# Designing an antibody Fv against Klebsiella oxytoca ribosome hibernation promoting factor

Target sequence: MQLNITGHNVEITPAMRDFVTAKFSKLEQFFDRINQVYIVLKVEKVTQIADANLHVNGGEIHASAEGQDMYAAIDGLIDKLARQLTKHKDKLKQH

Starting Fv: VH: QVQLVQSGAEVKKPGSSVKVSCKASGGTFSKSETHWVRQAPGQGLEWIGRIFTVAGYTNYNQKFKGRATITADKSTSTAYMELSSLRSEDTAVYYCAREVITGTSTHHYWGQGTLVTVSS VL: QIQLTQSPSSLSASVGDRVTITCSASSSIAFLYWYQQKPGKAPKAWIYYDTKLQSGVPSRFSGSGSGTDYTLTISSLQPEDFATYYCQQDGSSPATFGGGTKVEIK

The two are predicted to dock like this:
Amino acid sequence: MQLNITGHNVEITPAMRDFVTAKFSKLEQFFDRINQVYIVLKVEKVTQIADANLHVNGGEIHASAEGQDMYAAIDGLIDKLARQLTKHKDKLKQH
Amino acid sequence: QVQLVQSGAEVKKPGSSVKVSCKASGGTFSKSETHWVRQAPGQGLEWIGRIFTVAGYTNYNQKFKGRATITADKSTSTAYMELSSLRSEDTAVYYCAREVITGTSTHHYWGQGTLVTVSS
Amino acid sequence: QIQLTQSPSSLSASVGDRVTITCSASSSIAFLYWYQQKPGKAPKAWIYYDTKLQSGVPSRFSGSGSGTDYTLTISSLQPEDFATYYCQQDGSSPATFGGGTKVEIK
Repeated sequence: MQLNITGHNVEITPAMRDFVTAKFSKLEQFFDRINQVYIVLKVEKVTQIADANLHVNGGEIHASAEGQDMYAAIDGLIDKLARQLTKHKDKLKQH
Repeated sequence: QVQLVQSGAEVKKPGSSVKVSCKASGGTFSKSETHWVRQAPGQGLEWIGRIFTVAGYTNYNQKFKGRATITADKSTSTAYMELSSLRSEDTAVYYCAREVITGTSTHHYWGQGTLVTVSS
Repeated sequence: QIQLTQSPSSLSASVGDRVTITCSASSSIAFLYWYQQKPGKAPKAWIYYDTKLQSGVPSRFSGSGSGTDYTLTISSLQPEDFATYYCQQDGSSPATFGGGTKVEIK
């Protein structure tokens, strides 16, 4: 898995990078066909937004989440991605 | 190997607070998550919340938000859970569990449990 | 909040039996875990991410399923396998546990 982290109006701290890295490692262990991850951490006014595009075998997965705290936004993003990866995995099995 | 050692059993009165500690040895404490789970006598497991140590980021079961406070001290590799406004239904064994994520595996280590008894 | 319903709540089985425990979710989940708990002891991690065996777990154990329906299977029950097994989800906050399945000696 290639993990690409970009910040818009936010400094990507070592703690944020560690959190993102740990959470996407968890996703990769769960769904072992993740090729590339493009995550954007951004602040718009007071809103913290975590946005990701995943390139997986059999498609692409996109999710976005927001929160008052960047860690909460990332956590919500991971929950959404996990649900979408589960649905993607289920579609492959129905084949 | 990660070992988690919790503080000893406590007997508390209704309305008071309890703070349970969970000391970790081995592994990377700062890049792990510590979860708190309780088990009332003869009952199943109930998730309280978690902390991501390096950032101090916490997430709580809404049932306990406002009463539970989870913290960590990196210098001592110790996580804490404090529960306030105790009631008899808070009588339970309180467990800490540490999620350690490597590049290839994820491990969950559990403490031995801490019995908290709330009696009037 | 996602409700996990384990079935059966208890079962009696003999050494050598094939045992199947189910965990059904109220809506689709990810990151299903299984724990083994013996009386008076903390739970032990057993299976993570639906199907992956925790280190030291015997190969007679397997996890399967996805979405809403999951199973833990013991292909040939051994004396040390008598315990209560819990499922847990961590794909949707808050994390939730099933009610447990007690496996007893017949």

The site on ribosome hibernation promoting factor lay mainly along two helical stretches, A15 to F30 and Y71 to T86. It mixed aromatic residues (F19, F30, Y71) with charged ones (K23, K26, D75, D79, R83).

Binder residues carry H: for the heavy chain or L: for the light chain, and target residues have no prefix. Numbering is sequential along each chain. All structures and binding outcomes here are computed predictions, with no experimental measurements behind them. Each trial was built on, and compared with, the template, meaning the best design up to that point.

## CDR-H2 and the light-chain rim

Trial 1 made H:A55V+L:K52Y, and predicted binding deteriorated. The valine kept alanine's contact with Y71 and also reached A15, while L:Y52 only grazed the target. Nearby, H:Y57 lost its contact with F19 and its hydrogen bond to D75, so the branched valine may have disturbed its neighbour.

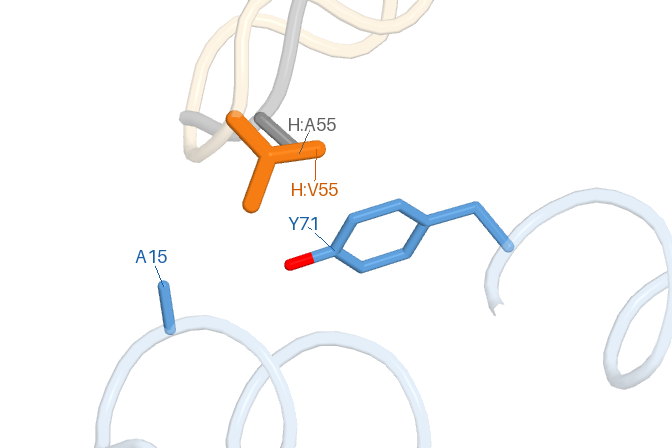
H:A55V beside A15 and Y71, with the old side chain gray, the new one orange and target residues blue. The close-ups each come from a single predicted structure, whose polar contacts are dashed; the discussion ignores those that don't recur across predictions.

Trial 2, H:N59H+L:G91Y, gave a large loss in predicted affinity. The histidine added a hydrogen bond to D75, and the tyrosine lay against A82 and R83, where glycine had only brushed D79. These gains did not explain the result, although contacts lost elsewhere, including that of L:A30 with A82, hinted at a poor fit for the bulky ring.

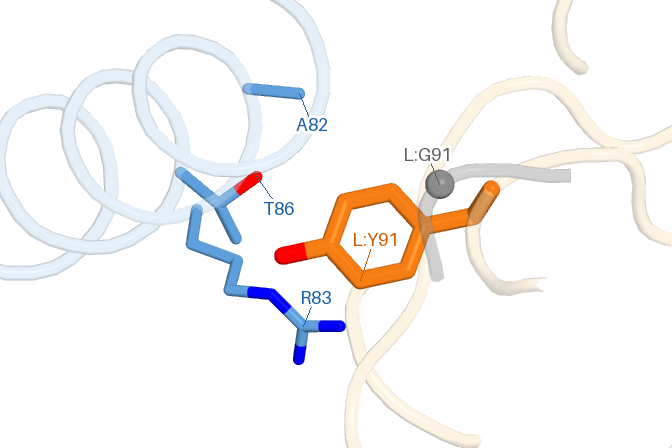
L:G91Y with A82, R83 and T86.

In trial 3, the L:I29V+L:K52R variant was modelled to bind about as strongly as the template. L:V29 made a backbone hydrogen bond to T86, and the arginine bonded to the backbone of Q29. Both positions had been marginal, and such peripheral bonds may gain little over bonds to water.

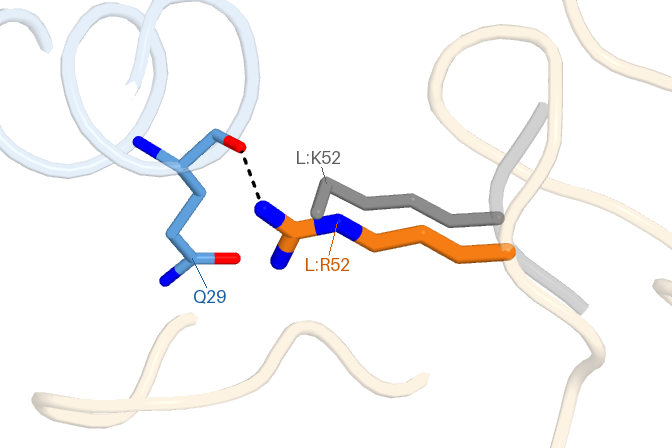
L:K52R beside Q29.

Trial 4, H:T104S+L:S92E, was expected to leave binding about as tight as before. H:S104 skimmed Q29 as threonine had. The glutamate turned a faint contact into packing against D79 and a salt bridge with R83, an attraction perhaps offset by the negative charge of D79.

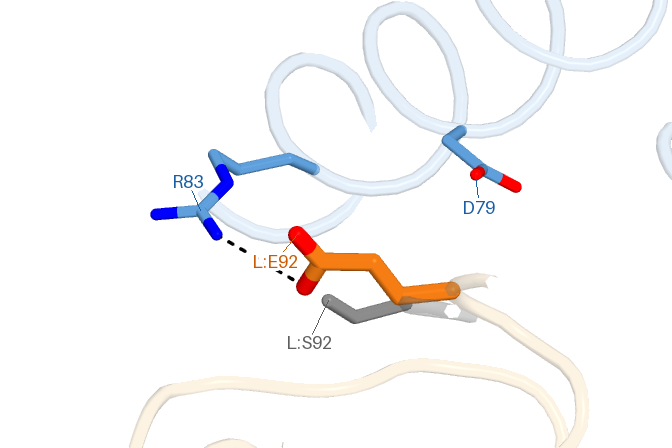
L:S92E with D79 and R83.

## The heavy-chain loops at Q29 and D75

The takeaway for trial 5, H:N59H+H:T102S, was weaker predicted binding. The histidine scarcely reached D75 this time, and H:S102 lost the backbone hydrogen bond that threonine had made to Q29. Threonine's branch may have steadied the loop, but H:N59H had now appeared in two weaker variants and could also have been responsible.

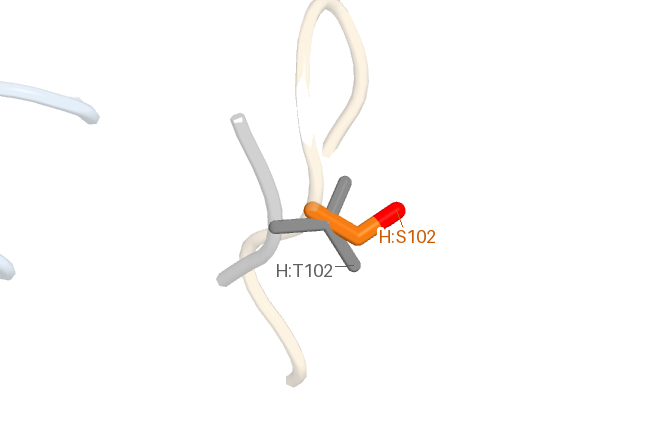
H:T102S, with no target residue near enough to be drawn.

Trial 6, H:Y57K+H:E99D+H:T106S, brought a large drop in predicted affinity. The complex could not be modelled reliably, so the new contacts were unknown. In the template, H:Y57 nestled against F19, Y71 and A72 and hydrogen-bonded to D75, H:E99 paired with K26, and H:T106 bonded to Q29. Losing the ring or shortening the acid could each have removed an anchor.

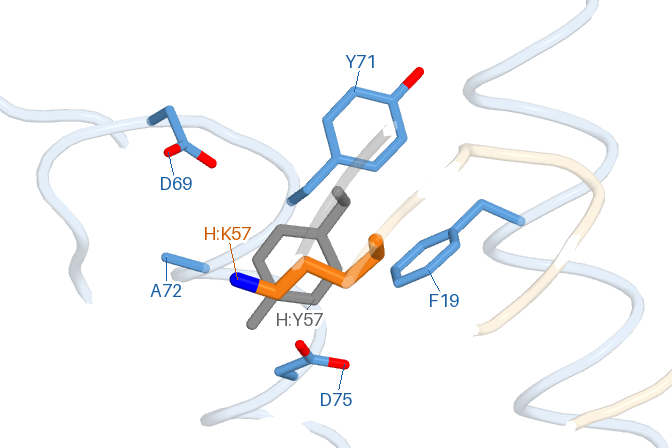
H:Y57K with F19, D69, Y71, A72 and D75.

In trial 7, the H:T104Y+H:S105T variant roughly matched the template in computed binding strength. Despite its size, H:Y104 still only grazed Q29. H:T105 kept serine's backbone hydrogen bond to Q29, an interaction that need not depend on the side chain.

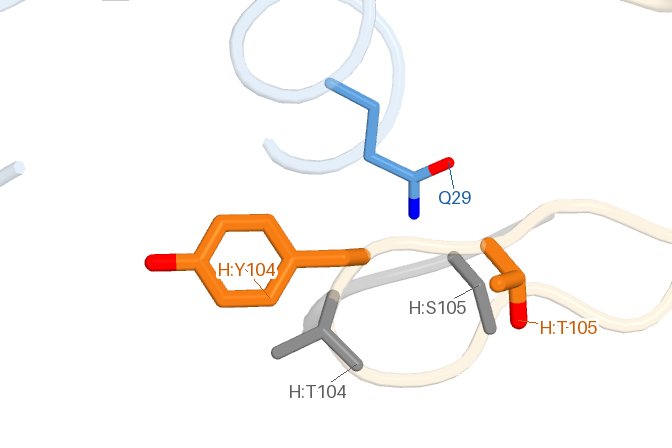
H:T104Y and H:S105T near Q29.

## CDR-L3 and the neighbouring heavy-chain loops

Trial 8, H:A55S+L:G91L, was predicted to bind more tightly and became the template. H:S55 rested on Y71 as alanine had. The leucine reached across D79, A82 and R83, and adjacent L:S92 gained a hydrogen bond to D79. Filling the space left by glycine was a plausible cause, although the substitutions were not tested separately.

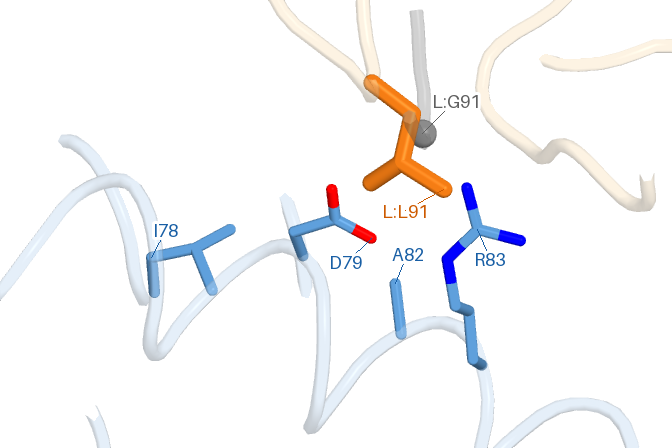
L:G91L with I78, D79, A82 and R83.

For trial 9, H:Y57T+H:T104D+L:L91F, predicted binding deteriorated sharply. No dependable binding arrangement emerged. The variant replaced two well-engaged side chains, H:Y57 and L:L91, along with the marginal H:T104. Both trials that removed H:Y57 had fared badly, but so had both that put a ring at L:91, leaving the cause unresolved.

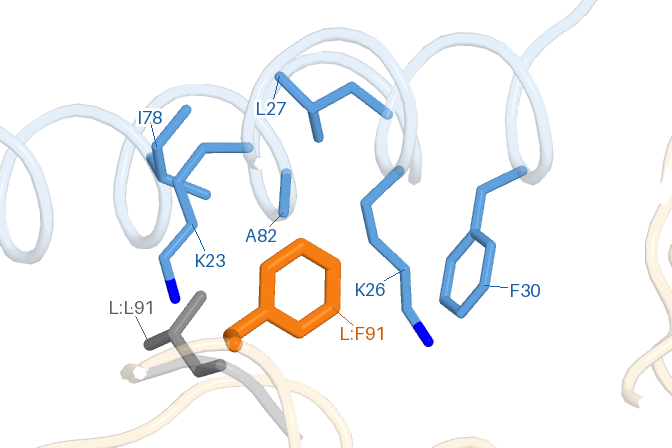
L:L91F, with the old binder laid onto the new pose, beside K23, K26, L27, F30, I78 and A82.

Trial 10, H:G103K+H:S105T, gave approximate parity in predicted affinity. Lysine, like glycine, had only a glancing contact with Q29, and H:T105 again kept its backbone bond. This part of CDR-H3 appeared tolerant of different side chains.

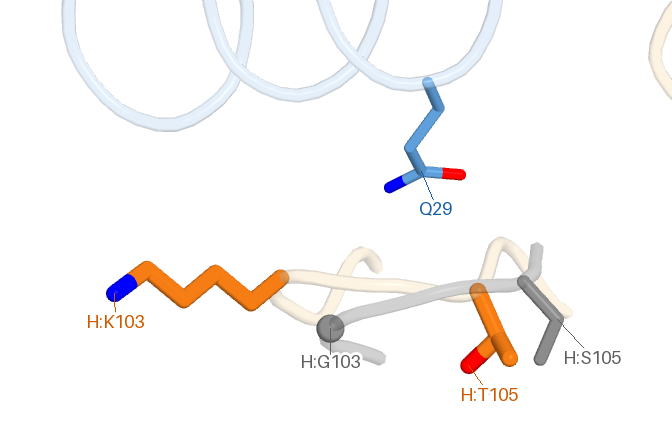
H:G103K and H:S105T near Q29.

In trial 11, the H:K31S+H:F52Y+H:S55A variant had about the same modelled affinity as the template. H:S31 gave up a faint contact with D18, while H:Y52 stayed against F19 and hydrogen-bonded to D18. The loss of the salt bridge between H:R50 and D75 may have cancelled that gain. H:A55 still met Y71, and its return without an overall penalty suggested that serine had mattered little in trial 8.

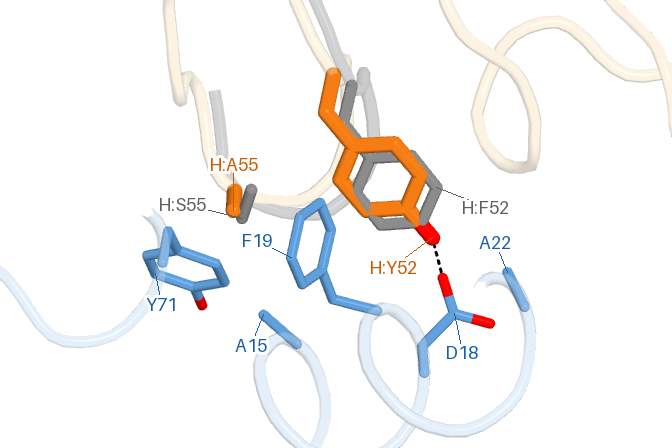
H:F52Y and H:S55A with A15, D18, F19, A22 and Y71.

Trial 12, H:G103K+L:L91N, was expected to hold the target less tightly. H:K103 remained marginal. Asparagine traded leucine's packing for a hydrogen bond to D79, and H:Y57 lost its contacts with F19 and A72 and its bond to D75. Since H:G103K had been tolerated in trial 10, the result suggested that nonpolar surface suited L:91 better than a polar group of similar size.

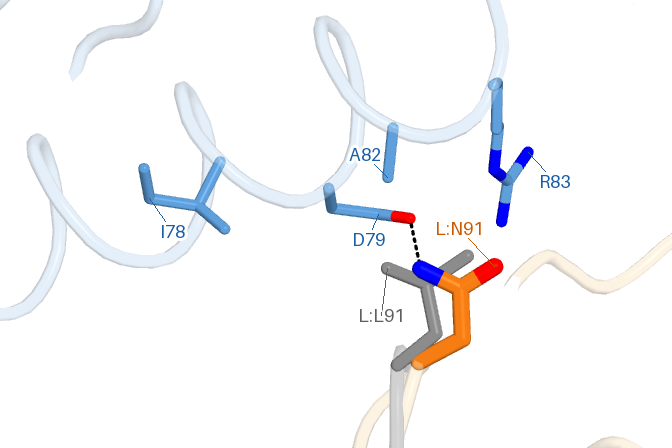
L:L91N with I78, D79, A82 and R83.

## Along the helix from A15 to F30

With trial 13, H:E33F+H:G103K, predicted binding improved, and both substitutions entered the template. Glutamate's salt bridge with K23 gave way to a ring lying against F19 and K23, while H:K103 still only skimmed Q29. The ring was the likelier contributor, though it was never tried alone. An aromatic residue and the hydrocarbon stem of a lysine can form a nonpolar patch, and covering it avoids the cost of stripping water from an acid.

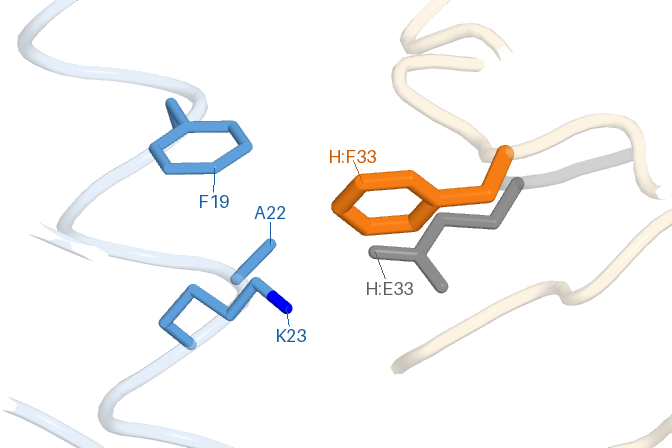
H:E33F with F19, A22 and K23.

Trial 14, H:V54G+H:S105T+L:P94S, yielded a slight gain in predicted affinity, and all three substitutions were carried forward. Glycine surrendered most of valine's contact with A15, H:T105 kept the backbone bond to Q29, and L:94 had no stable contact before or after. Elsewhere, H:I101 gained S25 and L:L91 lost A82. The contacts offered no clear explanation.

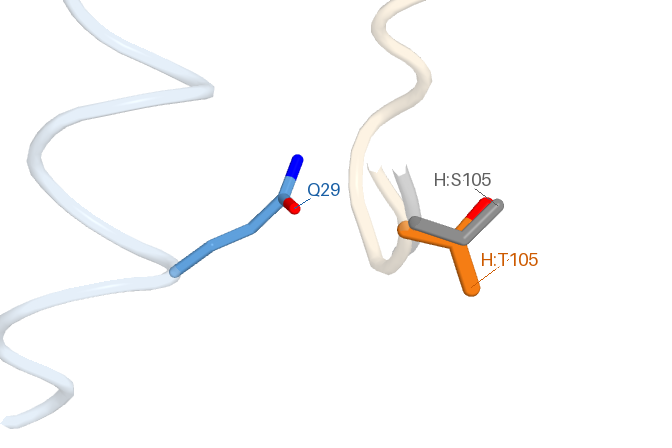
H:S105T beside Q29.

In trial 15, the H:G54L+L:Y49E variant was computed to bind about as strongly as the template, which was retained. Leucine reached A15 and D18, where glycine had hardly engaged. Glutamate kept tyrosine's contacts with Q29 and F30 but lost the one with K26, forming no salt bridge despite the opposite charge. The two effects may have balanced.

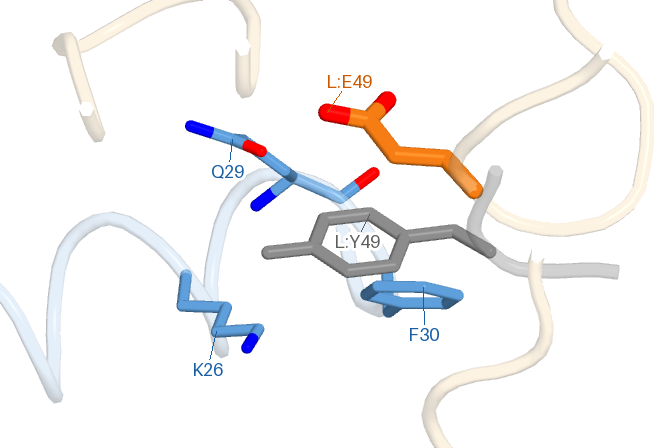
L:Y49E with K26, Q29 and F30.

## The whole interface

The best design came from trial 14 and carried H:E33F+H:V54G+H:A55S+H:G103K+H:S105T+L:G91L+L:P94S. It was predicted to bind far better than the starting Fv, with a confidently modelled interface.

Final Fv: VH: QVQLVQSGAEVKKPGSSVKVSCKASGGTFSKSFTHWVRQAPGQGLEWIGRIFTGSGYTNYNQKFKGRATITADKSTSTAYMELSSLRSEDTAVYYCAREVITKTTTHHYWGQGTLVTVSS VL: QIQLTQSPSSLSASVGDRVTITCSASSSIAFLYWYQQKPGKAPKAWIYYDTKLQSGVPSRFSGSGSGTDYTLTISSLQPEDFATYYCQQDLSSSATFGGGTKVEIK

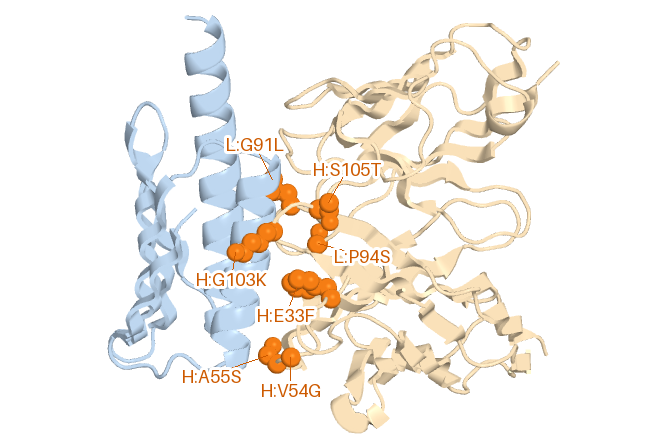
The final complex, with the target pale blue, the binder pale orange and side chains that differ from the start as orange spheres.

The predictions favored aromatic cover for the target's nonpolar patches: H:F33, H:F52 and H:Y57 around F19, and L:F31 at L27 and F30. At L:91, facing D79, they favored leucine, a medium-sized aliphatic residue. The best design also retained its polar anchors, with H:E99 and L:D90 pairing with K26, H:R50 and H:Y57 holding D75, and the CDR-H3 backbone bonding to Q29. Positions H:54 and H:103 to H:105 appeared tolerant, and extra polar contacts at the rim brought no clear benefit.

The predictions disfavored variants that replaced H:Y57, placed an aromatic residue or asparagine at L:91, or carried H:N59H or H:A55V. Each of these came with other substitutions, so the individual cautions remain inferences.